# A minibinder and the IclR-ED domain, side chain by side chain

The target is the IclR-ED domain of the p-hydroxybenzoate hydroxylase transcriptional activator from Acinetobacter baylyi.

Target sequence: LPKVAQSFLNLLCAQTSLTFSIVVLDEHEVVPVARSYLPQQDNLRVSPYGMHLGNRLPAHATSTGKVLLSVLDREVQIEWIEKYGLKRLTPYTITDEHTFLETLDAVRQSDYCLSTEEHELGLIAIAVPVLNAQGLTIAALNCMSQTNRVQPQYLIDQVLPLLRNTANELRNLV

Starting binder sequence: RPRRRRMTRNELFFQQILFMFLFESDEDDPEKIERMLAELREDLREAFRKGATSFSDLWIVLLEVLRRNQ

In silico complex, binder last:
């Protein structure tokens, strides 16, 4: 399974020249468990054990984190915010609880999240949920790039369909 | 149509750990993979019965299943 999933990510990278990852939620952070790479990008190669221990990002400020939080019961979402807070990382980070919960509702309804510069200026990402055969969310699949390389509309119009197709392929393996 | 059913925190963590098993395991034998997944599901349910709620607790369960099936 990991070799096939890695092949899907690498194919997406080859088609788009963008970086793709599969990500899970751990408390207040998201943990990449697989990432696309090309041979000359050795600094992005991670072992399965290394990814979930070392490359964590704040869930509230990432496209993958909002996708994964969006599937939780509202009471769990509120408790999550109370426990961890919505720390401001950039001027664009969503830090208002009401606004954040509305964002999670929109993400759940649309089945994707676009996040522009919320975790770090200059970074843009789009993510979709990965489902199992029973329709339960098991992970998030994302694409991350830089605002000076890609426009938000390109991610929505060109990359999002690729993400949705890949999530369907992954569903067939699990 | 109604969107995906909302999940409890334990349901999400359970599904994430099952998914991570598929990334962490080097096993290629489908029958052994299914046996290991059955072991993992049972051990995770037992961990929840004993009150496990942290990622570390559930991750330890995964590592133990991998270790004892080497």
């Amino acid at each position: 399974l990991p070799k096939v999933a890695q092949s899907f990510l690498n194919l997406l990278c080859a088609q788009t020249s963008l970086t793709f990852s599969i990500v899970v939620l751990d408390e207040h952070e998201v943990v990449p468990v697989a990432r696309s790479y090309l041979p000359q990008q050795d600094n992005l190669r991670v072992s399965p054990y290394g990814m979930h221990l070392g490359n964590r990002l704040p869930a509230h400020a990432t496209s993958t984190g909002k996708v994964l939080l969006s599937v939780l019961d509202r009471e769990v979402q509120i408790e999550w915010i109370e426990k961890y807070g919505l720390k401001r990382l950039t001027p664009y980070t969503i830090t208002d609880e009401h606004t954040f919960l509305e964002t999670l509702d929109a993400v759940r309804q649309s089945d994707y999240c676009l996040s522009t510069e919320e975790h770090e200026l200059g970074l843009i990402a789009i993510a979709v949920p990965v489902l199992n055969a029973q329709g339960l969310t098991i992970a998030a699949l994302n694409c991350m790039s830089q605002t000076n390389r890609v426009q938000p509309q390109y991610l929505i119009d060109q990359v999002l369909p690729l993400l949705r197709n890949t999530a369907n392929e992954l569903r067939n393996l699990v | 149509r109604p969107r995906r059913r909302r999940m409890t925190r334990n349901e999400l963590f359970f599904q994430q750990i099952l998914f991570m098993f598929l990334f962490e395991s080097d096993e290629d034998d489908p029958e052994k993979i299914e046996r290991m997944l059955a072991e993992l599901r049972e051990d995770l349910r037992e961990a929840f019965r004993k009150g496990a709620t942290s990622f570390s607790d559930l991750w330890i369960v995964l590592l133990e299943v991998l270790r004892r099936n080497q």

All structures and binding effects described here are model predictions, not laboratory measurements.

## Helices 1 and 3

What does F13L+W59L+L63Q do to the starting binder? Predicted binding is improved, making this mutant the reference, the design on which further mutants are built and judged. In helix 1, F13 grazes target L25 and E27, and leucine only L25. In helix 3, the mutations give up packing against target Y49 and a faint contact with H52. These losses do not explain the gain, and no single mutation can take the credit.

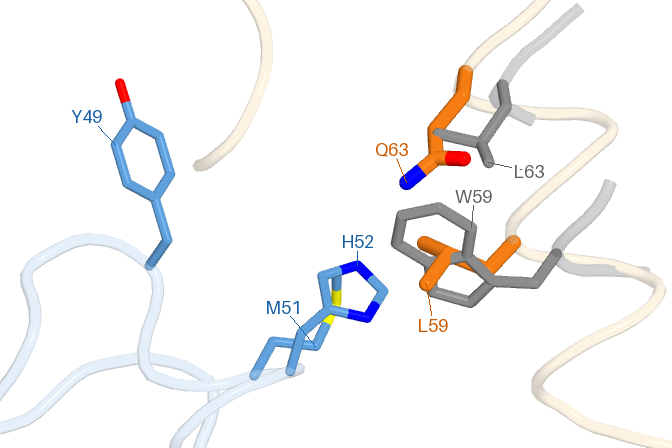
W59L+L63Q near target Y49, M51 and H52, with old side chains gray, new ones orange and target residues blue. In every panel, a dashed line is a polar contact in that particular model; a bond that most other predictions lack is treated as absent in the text.

How does helix 3 respond to F55A? Predicted binding is unchanged, so the reference stays. The ring rests against target V24 and D26. Alanine loses V24 but stays against D26 and hydrogen-bonds to it through the binder backbone, so the ring appears dispensable.

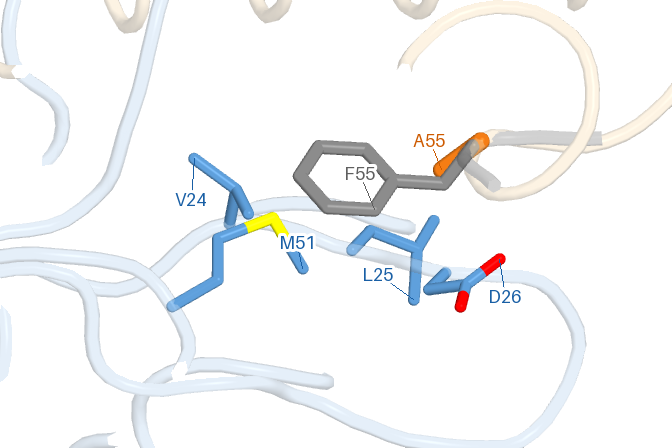
F55A beside target V24, L25 and D26.

## The N-terminal loop and the helices beyond it

What follows from R4N in the binder's N-terminal loop? The mutant ties with the reference in silico. Asparagine gives up the salt bridge to target D111, keeps the backbone hydrogen bond to R108 and adds a hydrogen bond to T137, which may compensate.

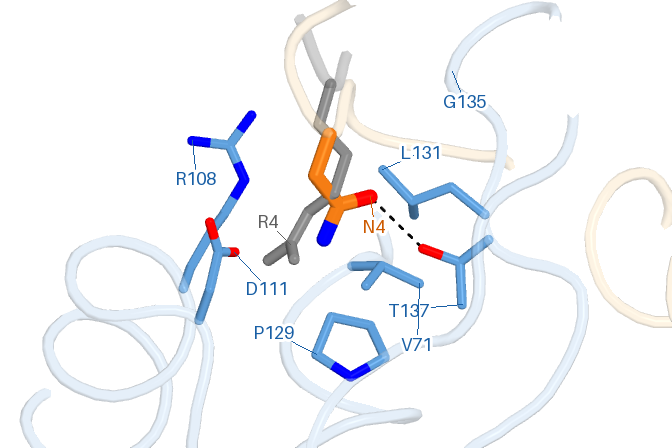
R4N among target R108, D111, L131 and T137.

And M7Q, further along the loop? Predicted binding holds steady. Like methionine, glutamine lies against target V71, L136 and T137 and makes backbone hydrogen bonds with V71 and D73. Its amide also bonds to the T137 backbone, without evident benefit.

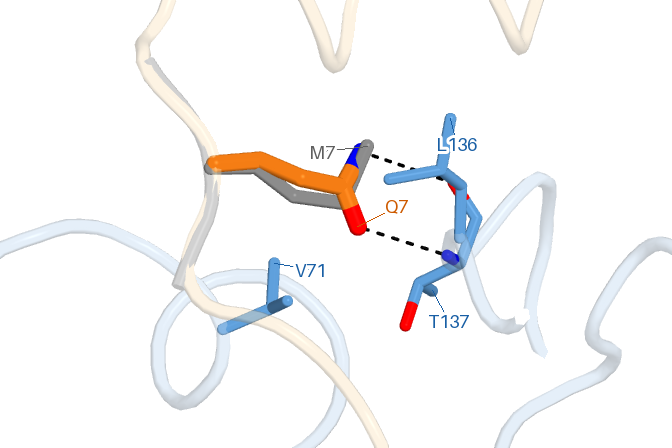
M7Q against target V71, L136 and T137.

What about a ring there, with M7Y? This mutant underperforms in silico. Tyrosine keeps methionine's contacts, adding target L72 and a hydrogen bond to the T137 backbone. Those contacts do not explain the decline, though the bulky ring may fit awkwardly.

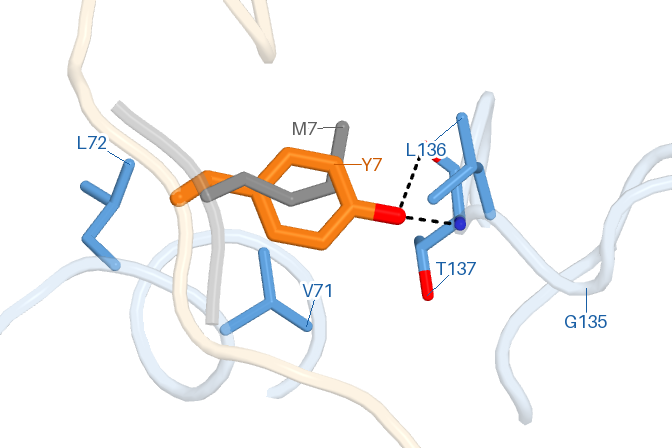
M7Y near target V71, L72, L136 and T137.

How does M7L+M20F+L59K compare? It leaves predicted binding unchanged. Binder L7 keeps the backbone bonds and target V71 but loses L136 and T137. In helix 1, F20 meets target V33 as methionine does, while position 59 in helix 3 has no lasting partner either way.

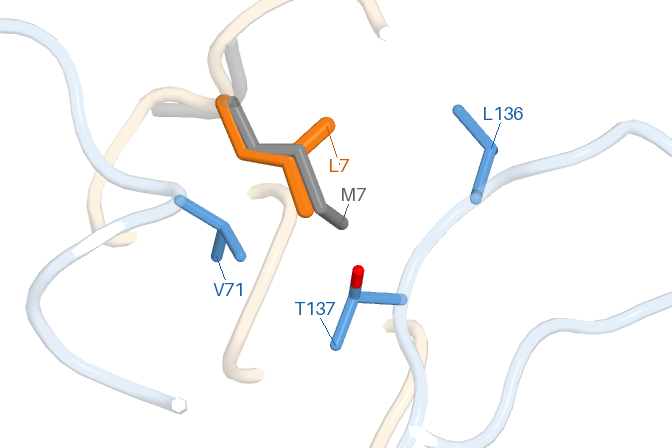
M7L beside target V71, L136 and T137.

Do the loop mutations T8A+S25V+S54N make a difference? Not to predicted binding. Position 8 still skims target L72 and D73, and position 25 loses a faint contact with target P2. N54 turns a glancing contact with target E27 into a hydrogen bond, which may gain little over bonding to water.

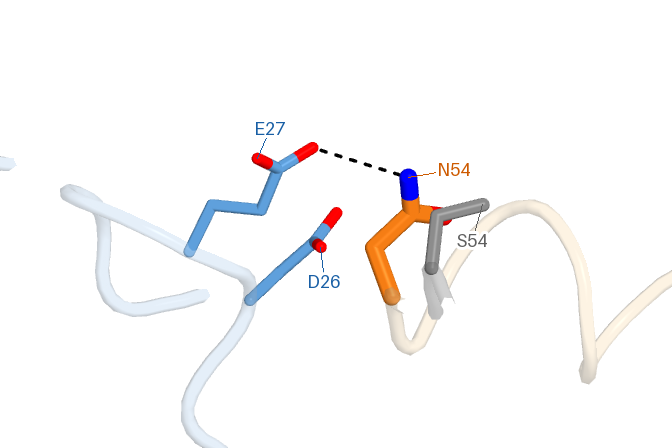
S54N next to target D26 and E27.

What happens when R6E reverses a charge in the N-terminal loop? Predicted binding stays about level. Arginine forms a salt bridge with target D105 and bonds to the L72 backbone, but sits near the positive R74 and R108. Glutamate keeps only the packing against target D73, so lost attraction and relieved repulsion may cancel.

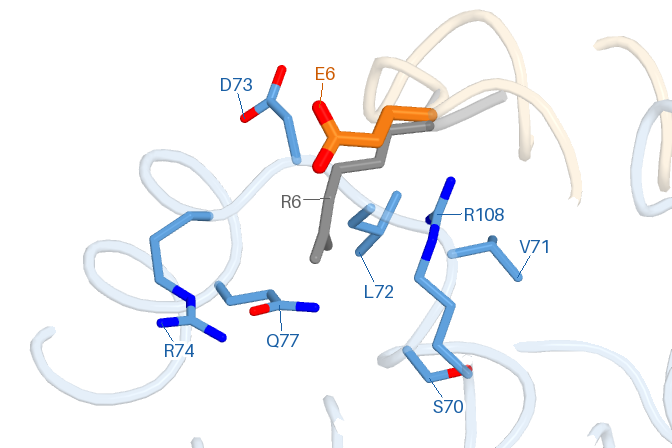
R6E near target L72, D73, R74 and R108.

How is a charge next door, M7R, received? Predicted binding is reduced. The backbone bonds persist, as does contact with target V71 and L136, but T137 is lost. A long, charged side chain probably suits this largely nonpolar patch poorly.

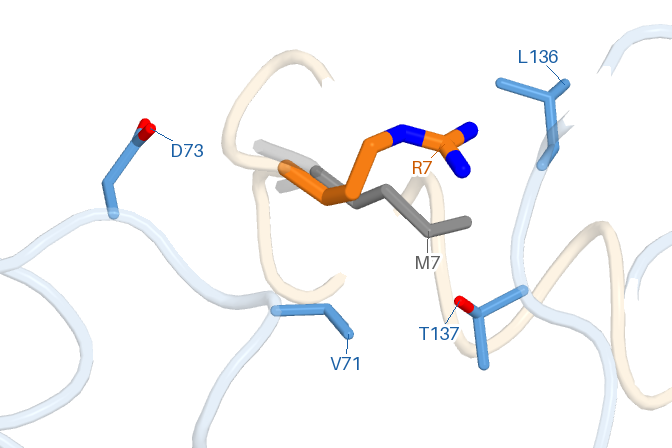
M7R among target V71, D73, L136 and T137.

What comes of M7N+T8M+R9Y+L22V, spanning the loop and helix 1? The mutant underperforms in silico, and the binder shifts on the target. N7 loses methionine's packing and backbone bonds, and binder R4 lets go of target R108, D111 and L131. Meanwhile M8 settles against target D73, Y9 bonds to the target E27 backbone, and V22 adds target L173. The loosened loop is a plausible cause, though no mutation is isolated here.

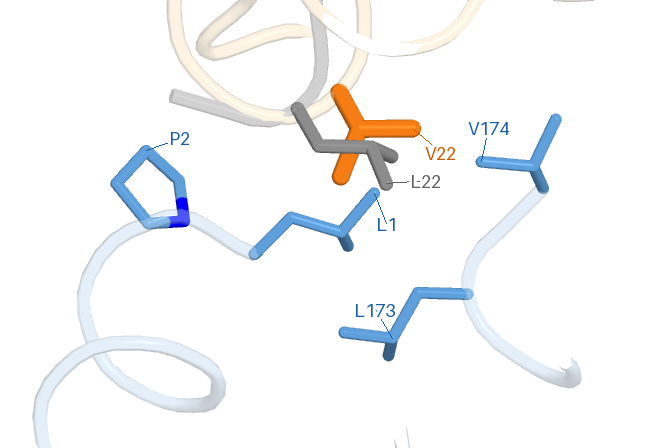
L22V near target L1, L173 and V174.

## The far end of helix 1

What does F23L do at the end of this helix? It outperforms the reference in silico and takes its place. Phenylalanine presses against target A5, I22 and A34, whereas leucine only brushes L1, P2, A5 and V33. Binder L12 now reaches target L25, and binder E24 reaches target M51, suggesting that a smaller side chain lets the helix settle better.

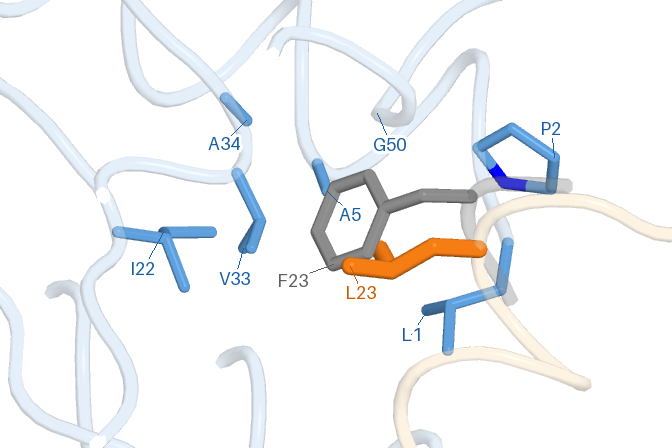
F23L among target A5, I22, V33 and A34.

## The loop and helices together

Where does M7L+D57E+I60E stand against this reference? About level in predicted binding. L7 retains the backbone bonds to target V71 and D73 without methionine's packing, which hints that the backbone matters more. Positions 57 and 60 in helix 3 make no lasting target contact before or after.

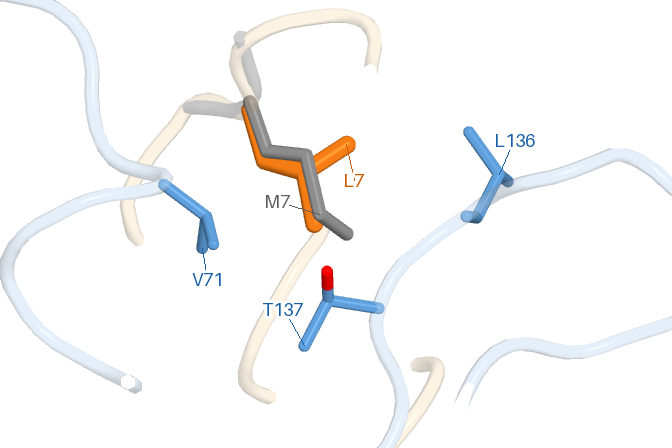
M7L with target V71, L136 and T137.

What is the effect of P2M+R4L+R6W+F19M? Predicted binding is unchanged. In the loop, M2 just reaches target D111, while L4 and W6 lose the salt bridges to target D111 and D105 but still lie against the surface. In helix 1, M19 keeps only target I138 from the ring's broad hydrophobic patch. Gains and losses could be masking each other.

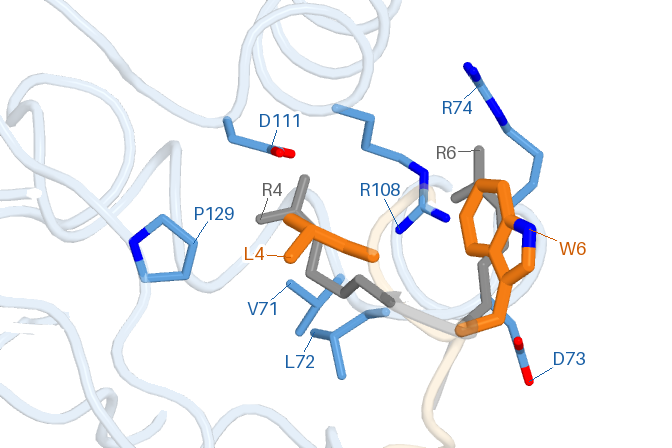
R4L+R6W near target V71, D73, R108 and D111.

How does R1S+R4N+R5K+R9M fare? Predicted binding is slightly improved, and this mutant becomes the reference. Positions 1 and 4 lose their salt bridges to target D111, although N4 hydrogen-bonds to D111 and T137. K5 keeps arginine's contact with target L136 and adds bonds to the backbone of Q134 and G135. In helix 1, M9 nestles against target L25 and V76, where arginine only skims L72 and V76. R4N alone is neutral in an earlier reference, so the gain probably involves the other mutations.

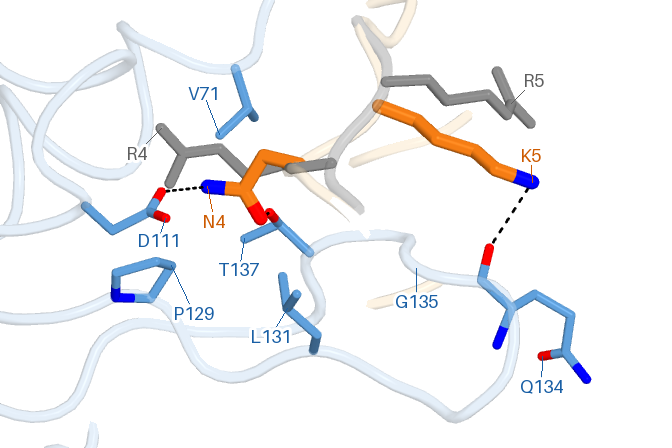
R4N+R5K beside target D111, Q134, G135 and T137.

## Helix 1, the loop and the target's chain ends

What does K5P+M20Y+L23Y bring? A slight reduction in predicted binding. Proline, which has no backbone NH, loses lysine's bonds to target Q134 and G135. Y20 still meets target V33, while Y23 replaces leucine's light contacts with hydrogen bonds to the backbone of target K3, V4 and L170. Binder F19 and L22 lose target V174, so the ring at 23 may be displacing its neighbors, though its effect is not isolated.

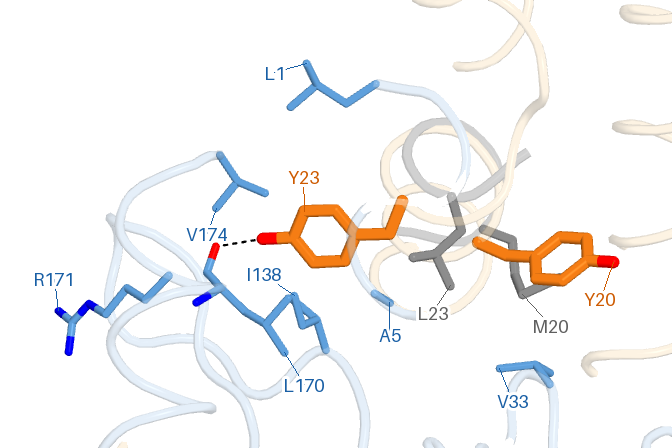
M20Y+L23Y near target V33, L170 and V174.

What does L22V do on its own? Predicted binding is unchanged. Valine keeps leucine's contacts with target L1 and V174 and adds L173, so either aliphatic side chain seems to serve. This suggests that the decline with M7N+T8M+R9Y+L22V comes from its other mutations.

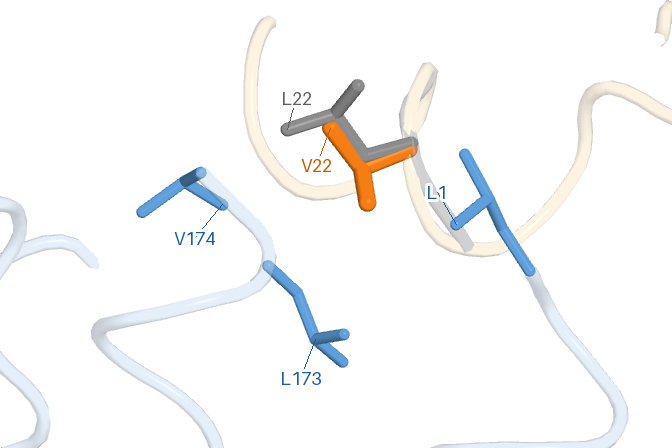
L22V against target L1, L173 and V174.

And P2R+K5P+E24V+D57E? It matches the reference in silico. Unlike the loosely engaged proline, R2 forms a salt bridge with target D111, albeit near the positive R108, while P5 again loses lysine's bonds. In the helices, V24 keeps target M51 and adds G50, and E57 approaches the like-charged target E27. These effects may offset one another.

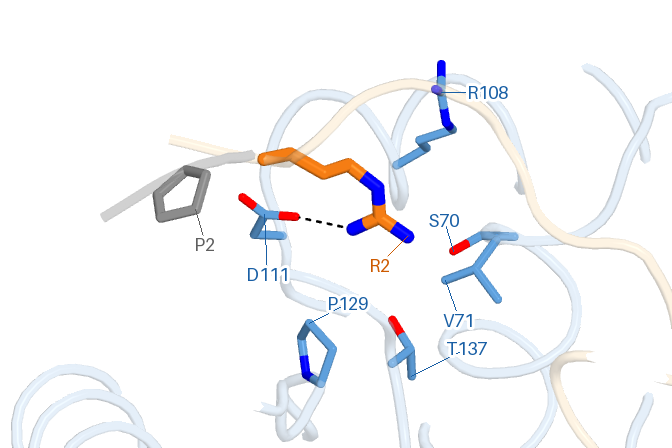
P2R near target V71, R108 and D111, with the old binder superimposed on the new pose.

What if L23F puts phenylalanine back into helix 1? The mutant slightly underperforms in silico. The ring lies against target P2, A5, A34 and R45, where leucine makes only light contact, but binder L12 loses target T137 and binder F19 loses target A139. As F23L suggests, bulk here seems to cost contacts elsewhere along the helix.

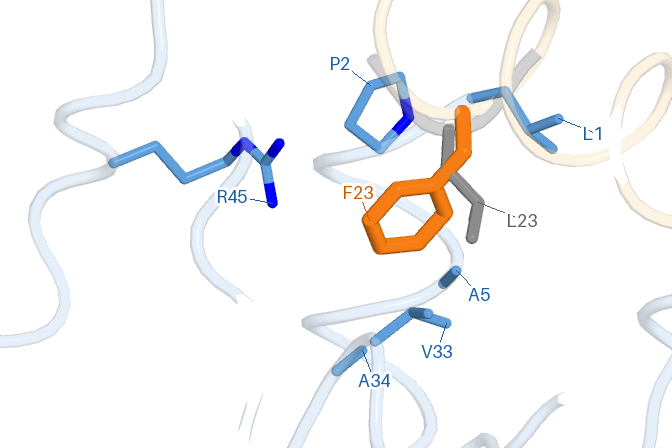
L23F among target P2, A5, A34 and R45.

## The whole interface

The best design combines F13L+W59L+L63Q, F23L and R1S+R4N+R5K+R9M, and it far outperforms the starting binder in silico.

Its sequence: SPRNKRMTMNELLFQQILFMFLLESDEDDPEKIERMLAELREDLREAFRKGATSFSDLLIVLQEVLRRNQ

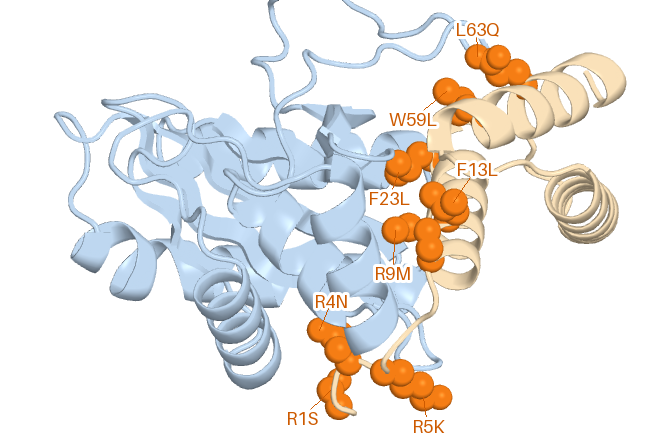
The final complex, with the target pale blue, the binder pale orange and side chains that differ from the start as orange spheres.

So what does this target want? The predictions favor a loop held largely by hydrogen bonds involving the backbone, from binder positions 4, 5 and 7 to target R108, G135, V71 and D73. The salt bridges at binder positions 4 and 6 appear dispensable. Position 7 accepts methionine, glutamine or, in the combinations tried, leucine.

Helix 1 supplies most of the modelled hydrophobic contact: M9 and L12 by target L25, F19 by target I22 and I138, M20 on target V33, and leucine or valine at 22 by target L1 and V174. Binder Q15 and Q16 add hydrogen bonds to target N132 and the L25 backbone, although they, like L12, are never varied. Helix 3 meets target D26 and M51 and needs no ring at 55.

The predictions argue against tyrosine or arginine at binder position 7, against combinations that loosen the loop, and against an aromatic ring at 23, where a lightly touching leucine is favored.